The site on this bacterial H(+)-transporting two-sector ATPase poses a mixed chemical problem: an acid-rich loop lies between helices that expose both hydrocarbon and charged side chains. An antibody Fv has to cover the hydrocarbon without leaving polar groups stranded. All structures and binding outcomes here are in silico predictions, not measurements.

Target: MKLSEEDKLVVARARKIQRFLSQPFFVAEVFTGSPGKYVSLKDTIRGFKGIMEGEYDHLPEQAFYMVGSIEEAVEKAKKTLTP

Starting Fv: VH: QVQLQQSDAELVKPGASVKISCKASGYNFMIYQMHWVKQKPEQGLEWIGYIMPSTGSTKYNEKFKGKATLTADKSSSTAYMQLNSLTSEDSAVYFCKMSLRHYWGQGTTLTVSS VL: DIVMTQSQKFMSTSLGNRVSVTCKASQNIIIFVAWFQQKPGQSPKTLIYSASTRQSGVPDRFTGSGSGTDFTLTINNVQSEDLAEYFCQQDLTLPWTFGGGTKLEIK

Modelled complex:
Amino acid sequence: MKLSEEDKLVVARARKIQRFLSQPFFVAEVFTGSPGKYVSLKDTIRGFKGIMEGEYDHLPEQAFYMVGSIEEAVEKAKKTLTP
Amino acid sequence: QVQLQQSDAELVKPGASVKISCKASGYNFMIYQMHWVKQKPEQGLEWIGYIMPSTGSTKYNEKFKGKATLTADKSSSTAYMQLNSLTSEDSAVYFCKMSLRHYWGQGTTLTVSS
Amino acid sequence: DIVMTQSQKFMSTSLGNRVSVTCKASQNIIIFVAWFQQKPGQSPKTLIYSASTRQSGVPDRFTGSGSGTDFTLTINNVQSEDLAEYFCQQDLTLPWTFGGGTKLEIK
């Protein structure tokens, strides 16, 4: 059974939220070599609400990985989508 | 088939308020943002704001904060825009537009005349 | 706010010709431009979104191209019904912003 286009949209938002909330901590930088991110609760809630409300439906899922704020996701998308 | 049906043209006096409706059909009203756009011939197109019907959450262009109020009625699949304290500068055609799938309502002409 | 500029306000062409409408963004908007057509007295009709994706029901003679800051709507084999005003819009970030429009006239 194939998902409807509307179901695919809701699933896409859920995946972006999962990526956005799974940000590495500063401690993880020492372990992984990737820069850790300090993320305020305010920035996290704002980003979560924006994703749920469809404000970032146009961005690829990858843009939400390892970002501290939603604005960083938009900037990351510019690098990911640039041909 | 997606359709956005807007309410009829309005002629109102300065200082009054008006409420413009946009009835949606042919898609799930709850999961797409509904946007509102103002069009004047010499001033072009301006984005007013959006509402997400599922949450009732809104965002406004700073220029329209205090001027416009966006609401939605989930049971009737209808979005509303109220414009307050009307002046002649509010005379324009107003469109609703759904996000992502890029469908437009037919427009509602507002004329504010003394 | 991202400024969208359509440098040509008017363009004139003949039936069957190819015409290109241009739009420039004040900053990188990737591919997040939409093009819409508005005929006199009518609501806008979206032709292209995401720079090059045609809306359902739009003829193949309408194509979109570009990325970054420079975008083009191309109308091949211009038909009489293409007499309209054409607008670009960015939808990368809020507020949405629109080009000033390009009126296409057919000689």

Binder residues carry HC or LC for heavy or light chain, and unprefixed residues belong to the target. Numbering is sequential along each chain. The parent is the best design so far.

In the first trial, our model estimates that HC Y50Q/LC L94F diminishes binding. In the parent, HC Y50 in CDR-H2 hydrogen-bonds to E55, and LC L94 in CDR-L3 rests against the same glutamate. The variant cannot be placed reliably, so its contacts are unknown.

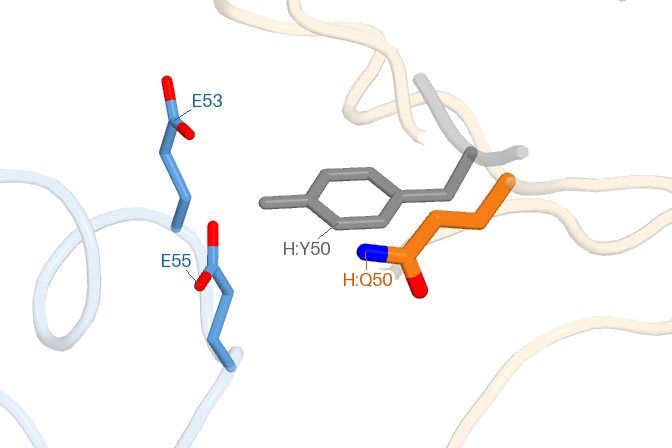
HC Y50Q near E53 and E55, with the old side chain gray, the new one orange and target residues blue. Only one of the repeated predictions is pictured each time, with dashes for its possible hydrogen bonds; a bond that most other predictions lack is treated as absent in the text.

When you put HC I31F/LC F32L into the binder, predicted affinity falls. HC I31 in CDR-H1 touches E6 and bonds to R13 through its backbone, while LC F32 in CDR-L1 covers H58 and L81. Docking is again too uncertain to show what the new side chains do.

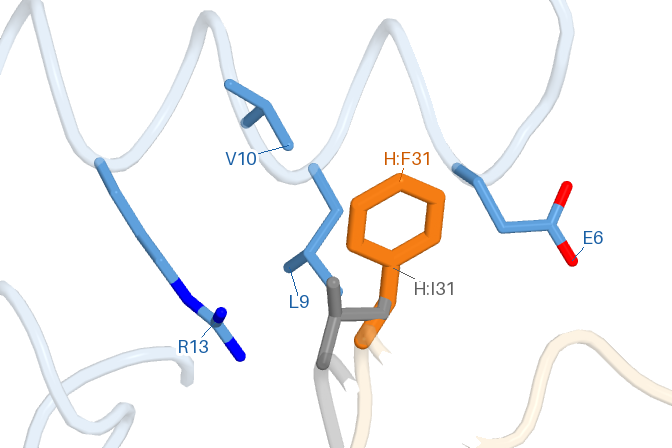
HC I31F with E6, L9, V10 and R13.

Owing to HC S57G/LC F32Y, the modelled complex strengthens. LC Y32 stays against H58 and adds a hydrogen bond to its backbone, plausibly the benefit of the new hydroxyl. HC G57 in CDR-H2 gives up the serine's bond to E53, but HC Y50 picks one up. Both replacements enter the parent.

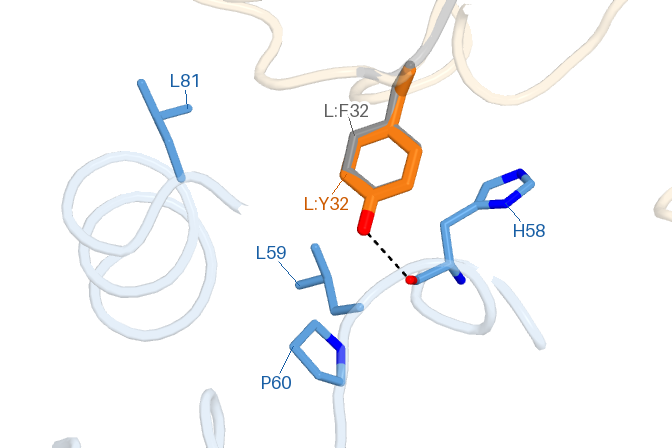
LC F32Y with H58, L59, P60 and L81.

The model estimates that HC M52F/HC S99R boosts binding. HC F52 in CDR-H2 lies against E53 as methionine did. In CDR-H3, where serine had no stable partner, HC R99 hydrogen-bonds to H58 and the E55 backbone. Its length and positive charge probably suit this acidic loop. Although HC Y50 loses its bond to E53, both replacements are kept.

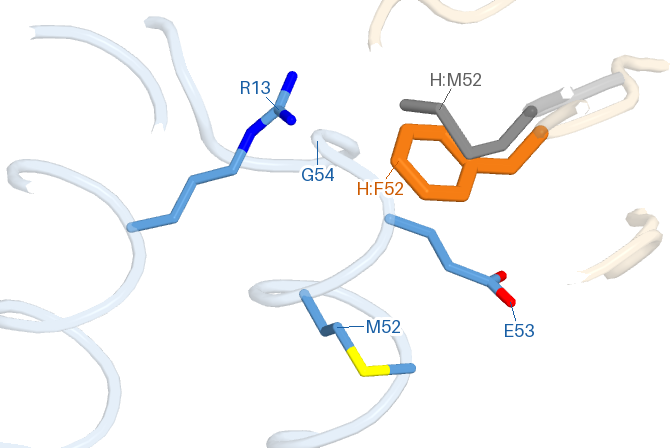
HC M52F with R13, M52, E53 and G54.

With HC I31T/LC L92K in the binder, predicted affinity falls steeply. The parent's LC L92 in CDR-L3 contacts V74 and K78 and bonds to H58 through its backbone, while HC I31 meets E6 and R13. No dependable structure emerges, but both replacements make hydrophobic positions polar, and lysine might repel K78.

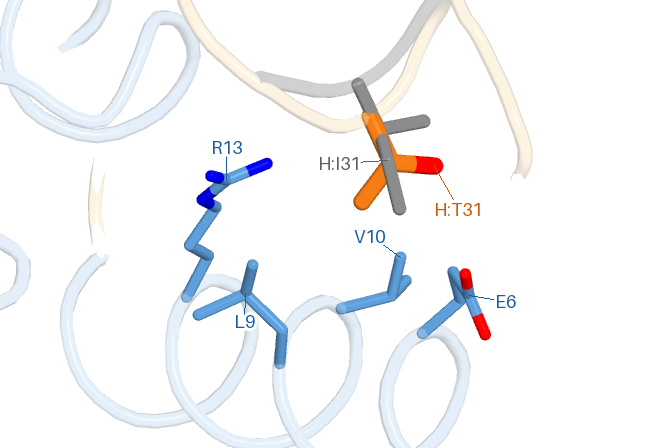
HC I31T with E6, L9, V10 and R13.

Owing to HC G57Y/LC N28R, the computed complex weakens greatly. HC G57 only grazes E53, and LC N28 in CDR-L1 touches K78 and hydrogen-bonds to T82. Crowding by tyrosine or repulsion between arginine and K78 is conceivable, but the variant's placement is too uncertain to tell.

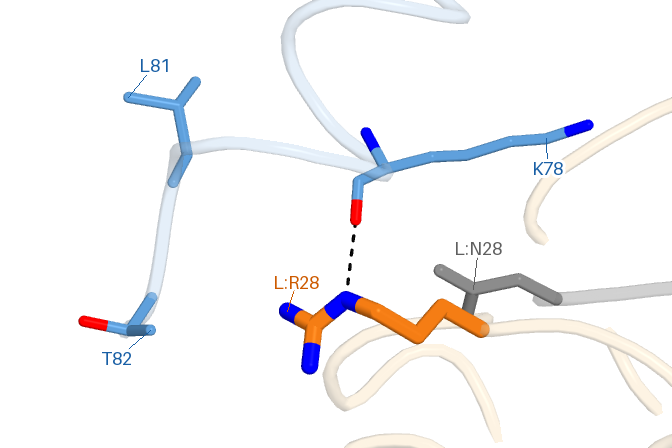
LC N28R with K78, L81 and T82.

Our model estimates that HC Q33N/HC S54R improves binding. The shorter HC N33 in CDR-H1 keeps the bond to the E53 backbone, and position HC 54 in CDR-H2 has no lasting contact before or after. HC Y50 regains its bond to E53 and HC N28 bonds to E6, while HC T55 and HC R99 each lose a bond. The gain may be indirect. This becomes the parent.

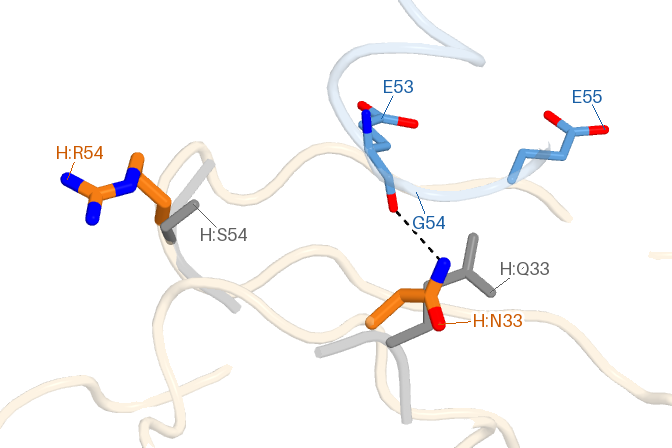
HC Q33N/HC S54R with E53, G54 and E55.

When LC N28D/LC Y32I goes in, expected affinity drops. LC D28 only brushes K78, like the asparagine in this parent, so no salt bridge results. LC I32 loses the bond to the H58 backbone and most of the ring's contact, a possible cost that new backbone bonds from HC R99 do not offset.

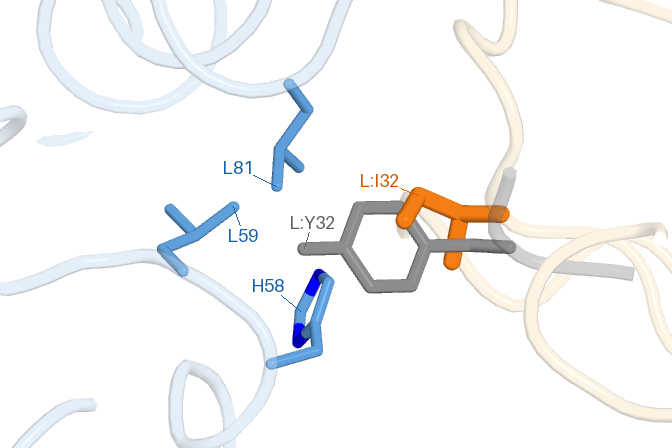
LC Y32I with H58, L59 and L81.

With LC Y32D/LC D91G, the modelled complex stays about as strong as before, and the parent stands. LC D32 loses the tyrosine's hold on H58, and LC G91 in CDR-L3 is as marginal there as aspartate was. New contacts, including HC Y50 with E55 and LC I31 with P83, may compensate. Tyrosine therefore seems dispensable in some settings.

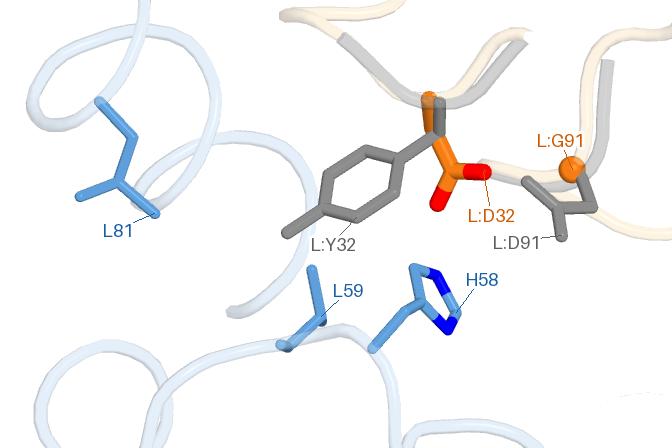
LC Y32D/LC D91G with H58, L59 and L81.

The model estimates that HC Y50L/LC L94S sharply diminishes binding. HC Y50 bonded to E53 and lay across both E53 and E55, whereas leucine engages neither. LC S94 scarcely reaches E55. Both side chains shrink, probably leaving the glutamates poorly supported.

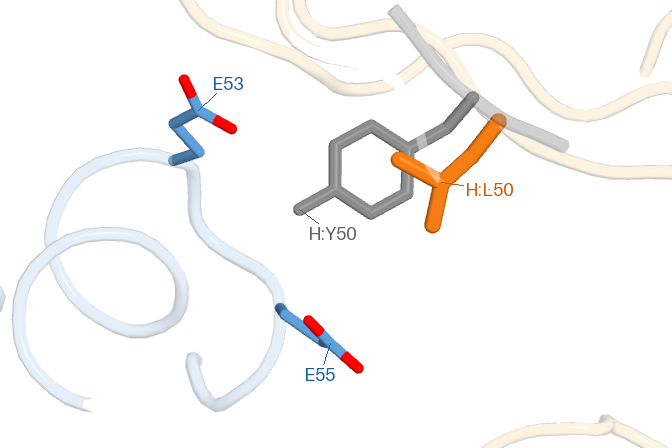
HC Y50L with E53 and E55.

When you introduce HC F52D/HC T58I, predicted affinity falls a long way. HC D52 loses close contact with E53, perhaps because the two carboxylates repel. HC I58 in CDR-H2 loses the backbone bond that threonine made to K49, and HC R54 now sits near the like-charged R13.

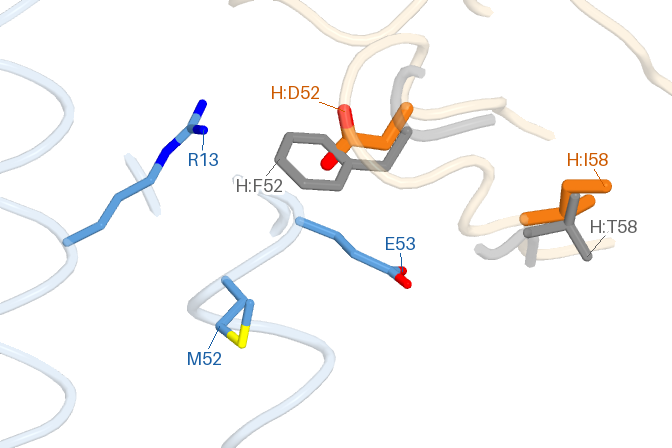
HC F52D/HC T58I with R13, M52 and E53.

Owing to HC I31M/HC K59W, the predicted complex weakens markedly. HC M31 retains E6 and R13, exchanging V10 for L9. HC W59 in CDR-H2 forfeits lysine's salt bridge with E55 and only skims nearby residues. The lost charge pair is the likelier cost, though HC N28 also releases E6.

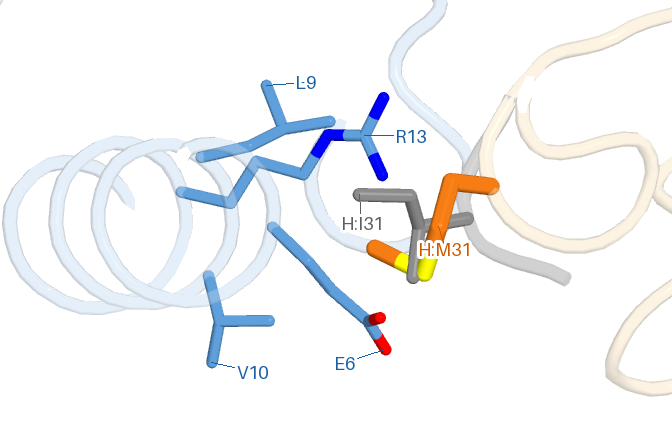
HC I31M with E6, L9, V10 and R13.

Our model estimates that HC N33I/LC I30G greatly reduces binding. HC I33 touches E53, G54 and E55, but its side chain cannot replace the amide's hydrogen bond. In CDR-L1, glycine removes the hydrocarbon that LC I30 laid over A77, K78 and L81. Either loss could matter.

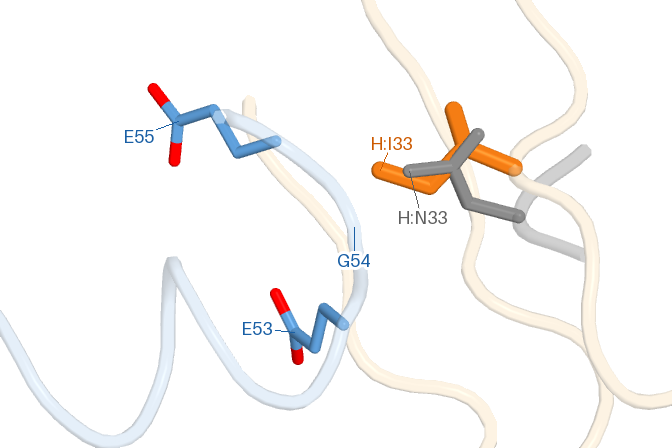
HC N33I with E53, G54 and E55.

Put LC Q27K/LC L92S into the binder, and computed affinity falls steeply. LC Q27 in CDR-L1 hydrogen-bonded to K78, which lysine fails to do. LC S92 keeps the backbone bond to H58 but lets go of V74 and K78, suggesting that this bond alone cannot hold the patch.

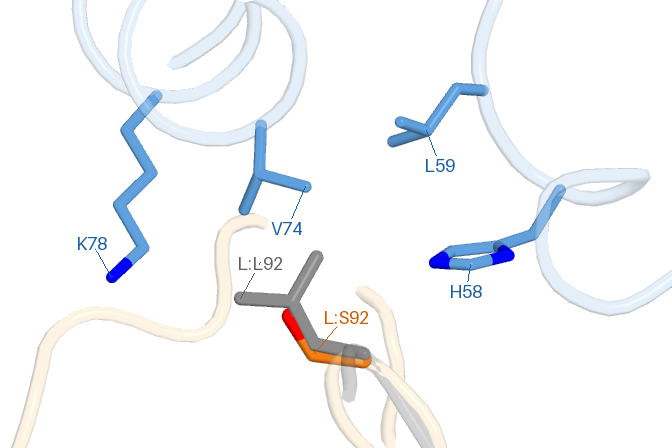
LC L92S with H58, L59, V74 and K78.

Owing to HC F52I/LC L94H, the modelled complex becomes much weaker. The parent's side chains lie against E53 and E55 respectively. The variant has no trustworthy binding geometry, so contacts cannot explain the drop.

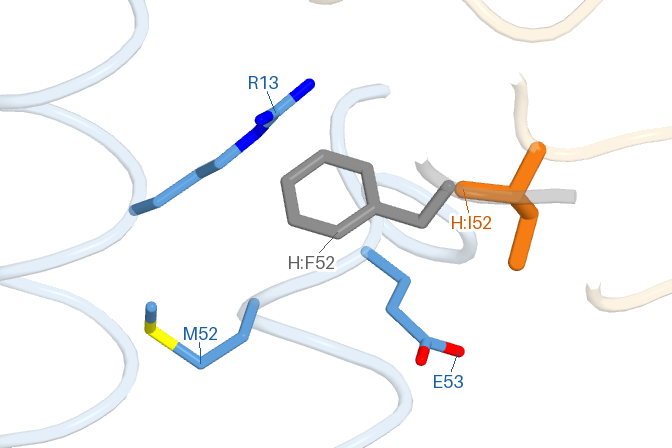
HC F52I with R13, M52 and E53.

The model estimates that HC N33Q/LC Y32F, which restores two starting residues, lowers binding. HC Q33 still bonds to the E53 backbone. LC F32 still touches H58 but lacks the hydroxyl to bond with its backbone. HC Y50 and HC R99 also trade close packing for hydrogen bonds, so the cause may be distributed.

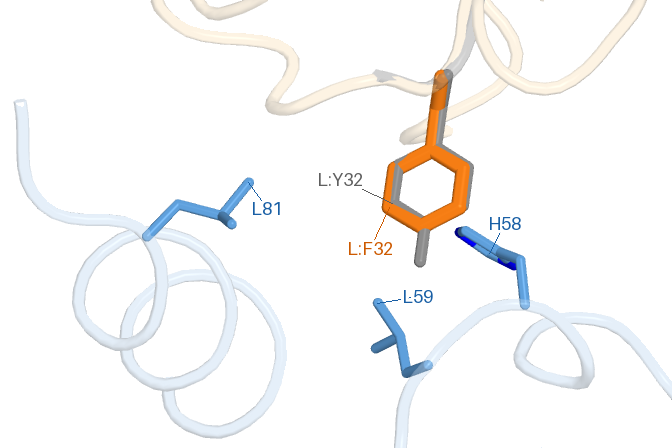
LC Y32F with H58, L59 and L81.

When you put in HC F52T/LC L92F, predicted affinity falls sharply. HC T52 still meets E53, and LC F92 keeps leucine's contacts while adding L59. These contacts explain little, although HC N28 loses its bond to E6 and HC Y50 exchanges packing against E55 for a hydrogen bond.

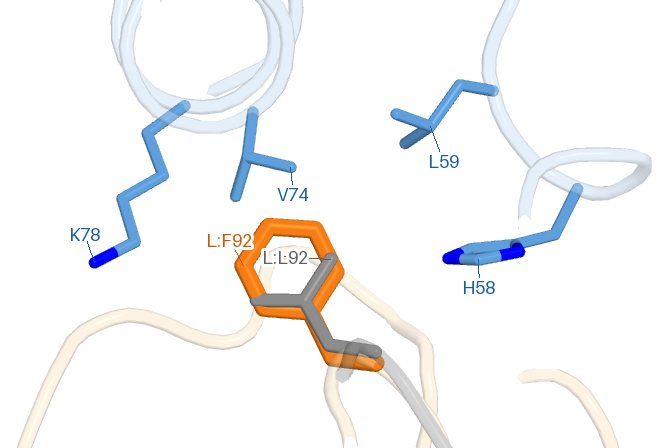
LC L92F with H58, L59, V74 and K78.

With HC I31Y/HC T58F, the computed complex holds about as before, and the parent is retained. HC Y31 loses V10 but keeps E6 and the backbone bond to R13, and HC F58 keeps the backbone bond to K49. Main-chain bonding may be why larger side chains pass here.

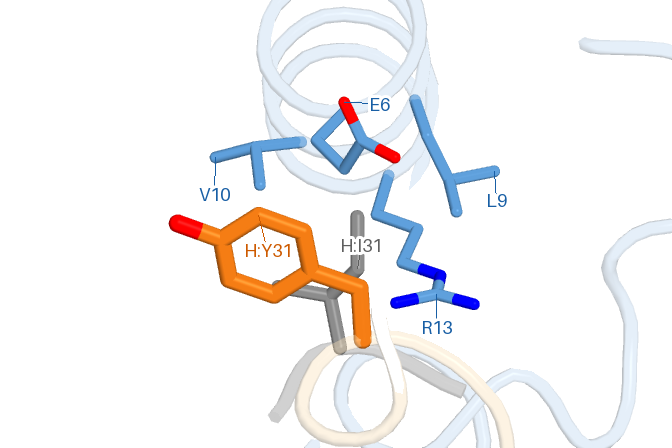
HC I31Y with E6, L9, V10 and R13.

The best design is the parent from the seventh trial, carrying HC Q33N/HC M52F/HC S54R/HC S57G/HC S99R/LC F32Y. It is predicted to bind far better than the start, with a confidently modelled interface.

Final Fv: VH: QVQLQQSDAELVKPGASVKISCKASGYNFMIYNMHWVKQKPEQGLEWIGYIFPRTGGTKYNEKFKGKATLTADKSSSTAYMQLNSLTSEDSAVYFCKMRLRHYWGQGTTLTVSS VL: DIVMTQSQKFMSTSLGNRVSVTCKASQNIIIYVAWFQQKPGQSPKTLIYSASTRQSGVPDRFTGSGSGTDFTLTINNVQSEDLAEYFCQQDLTLPWTFGGGTKLEIK

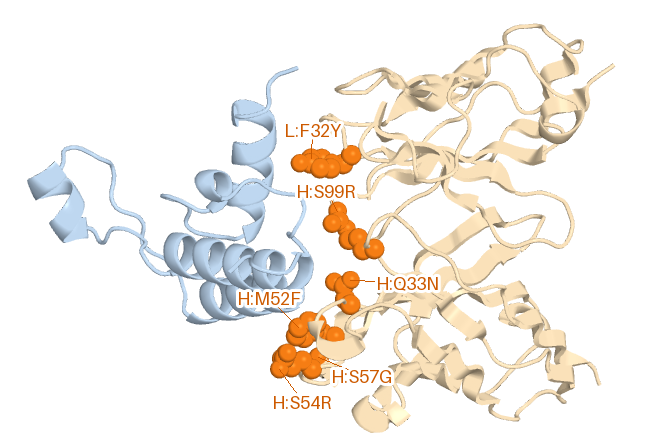
The final complex, with the target pale blue, the binder pale orange and side chains that differ from the start as orange spheres.

Because replacements came in pairs, individual preferences remain inferences. Around E53 and E55, the predictions favor a hydrogen-bonding ring at HC Y50, an aromatic at HC F52, a short amide at HC N33, positive charge at HC K59 and leucine at LC L94, with glycine nearby at HC 57. At H58, they favor the long, basic HC R99 and the ring and hydroxyl of LC Y32, though aspartate there is tolerated alongside LC D91G.

Along the helix from V74 to K78 and the adjoining L81, they favor aliphatic LC I30 and LC L92, with the neutral amide of LC Q27 meeting K78. HC 31, facing E6 and R13, accepts isoleucine or tyrosine in the pairings tried. The predictions argue against an acid at HC 52, extra positive charge near K78, removing the E55 salt bridge, and trimming side chains that cover the glutamates or the hydrophobic patch.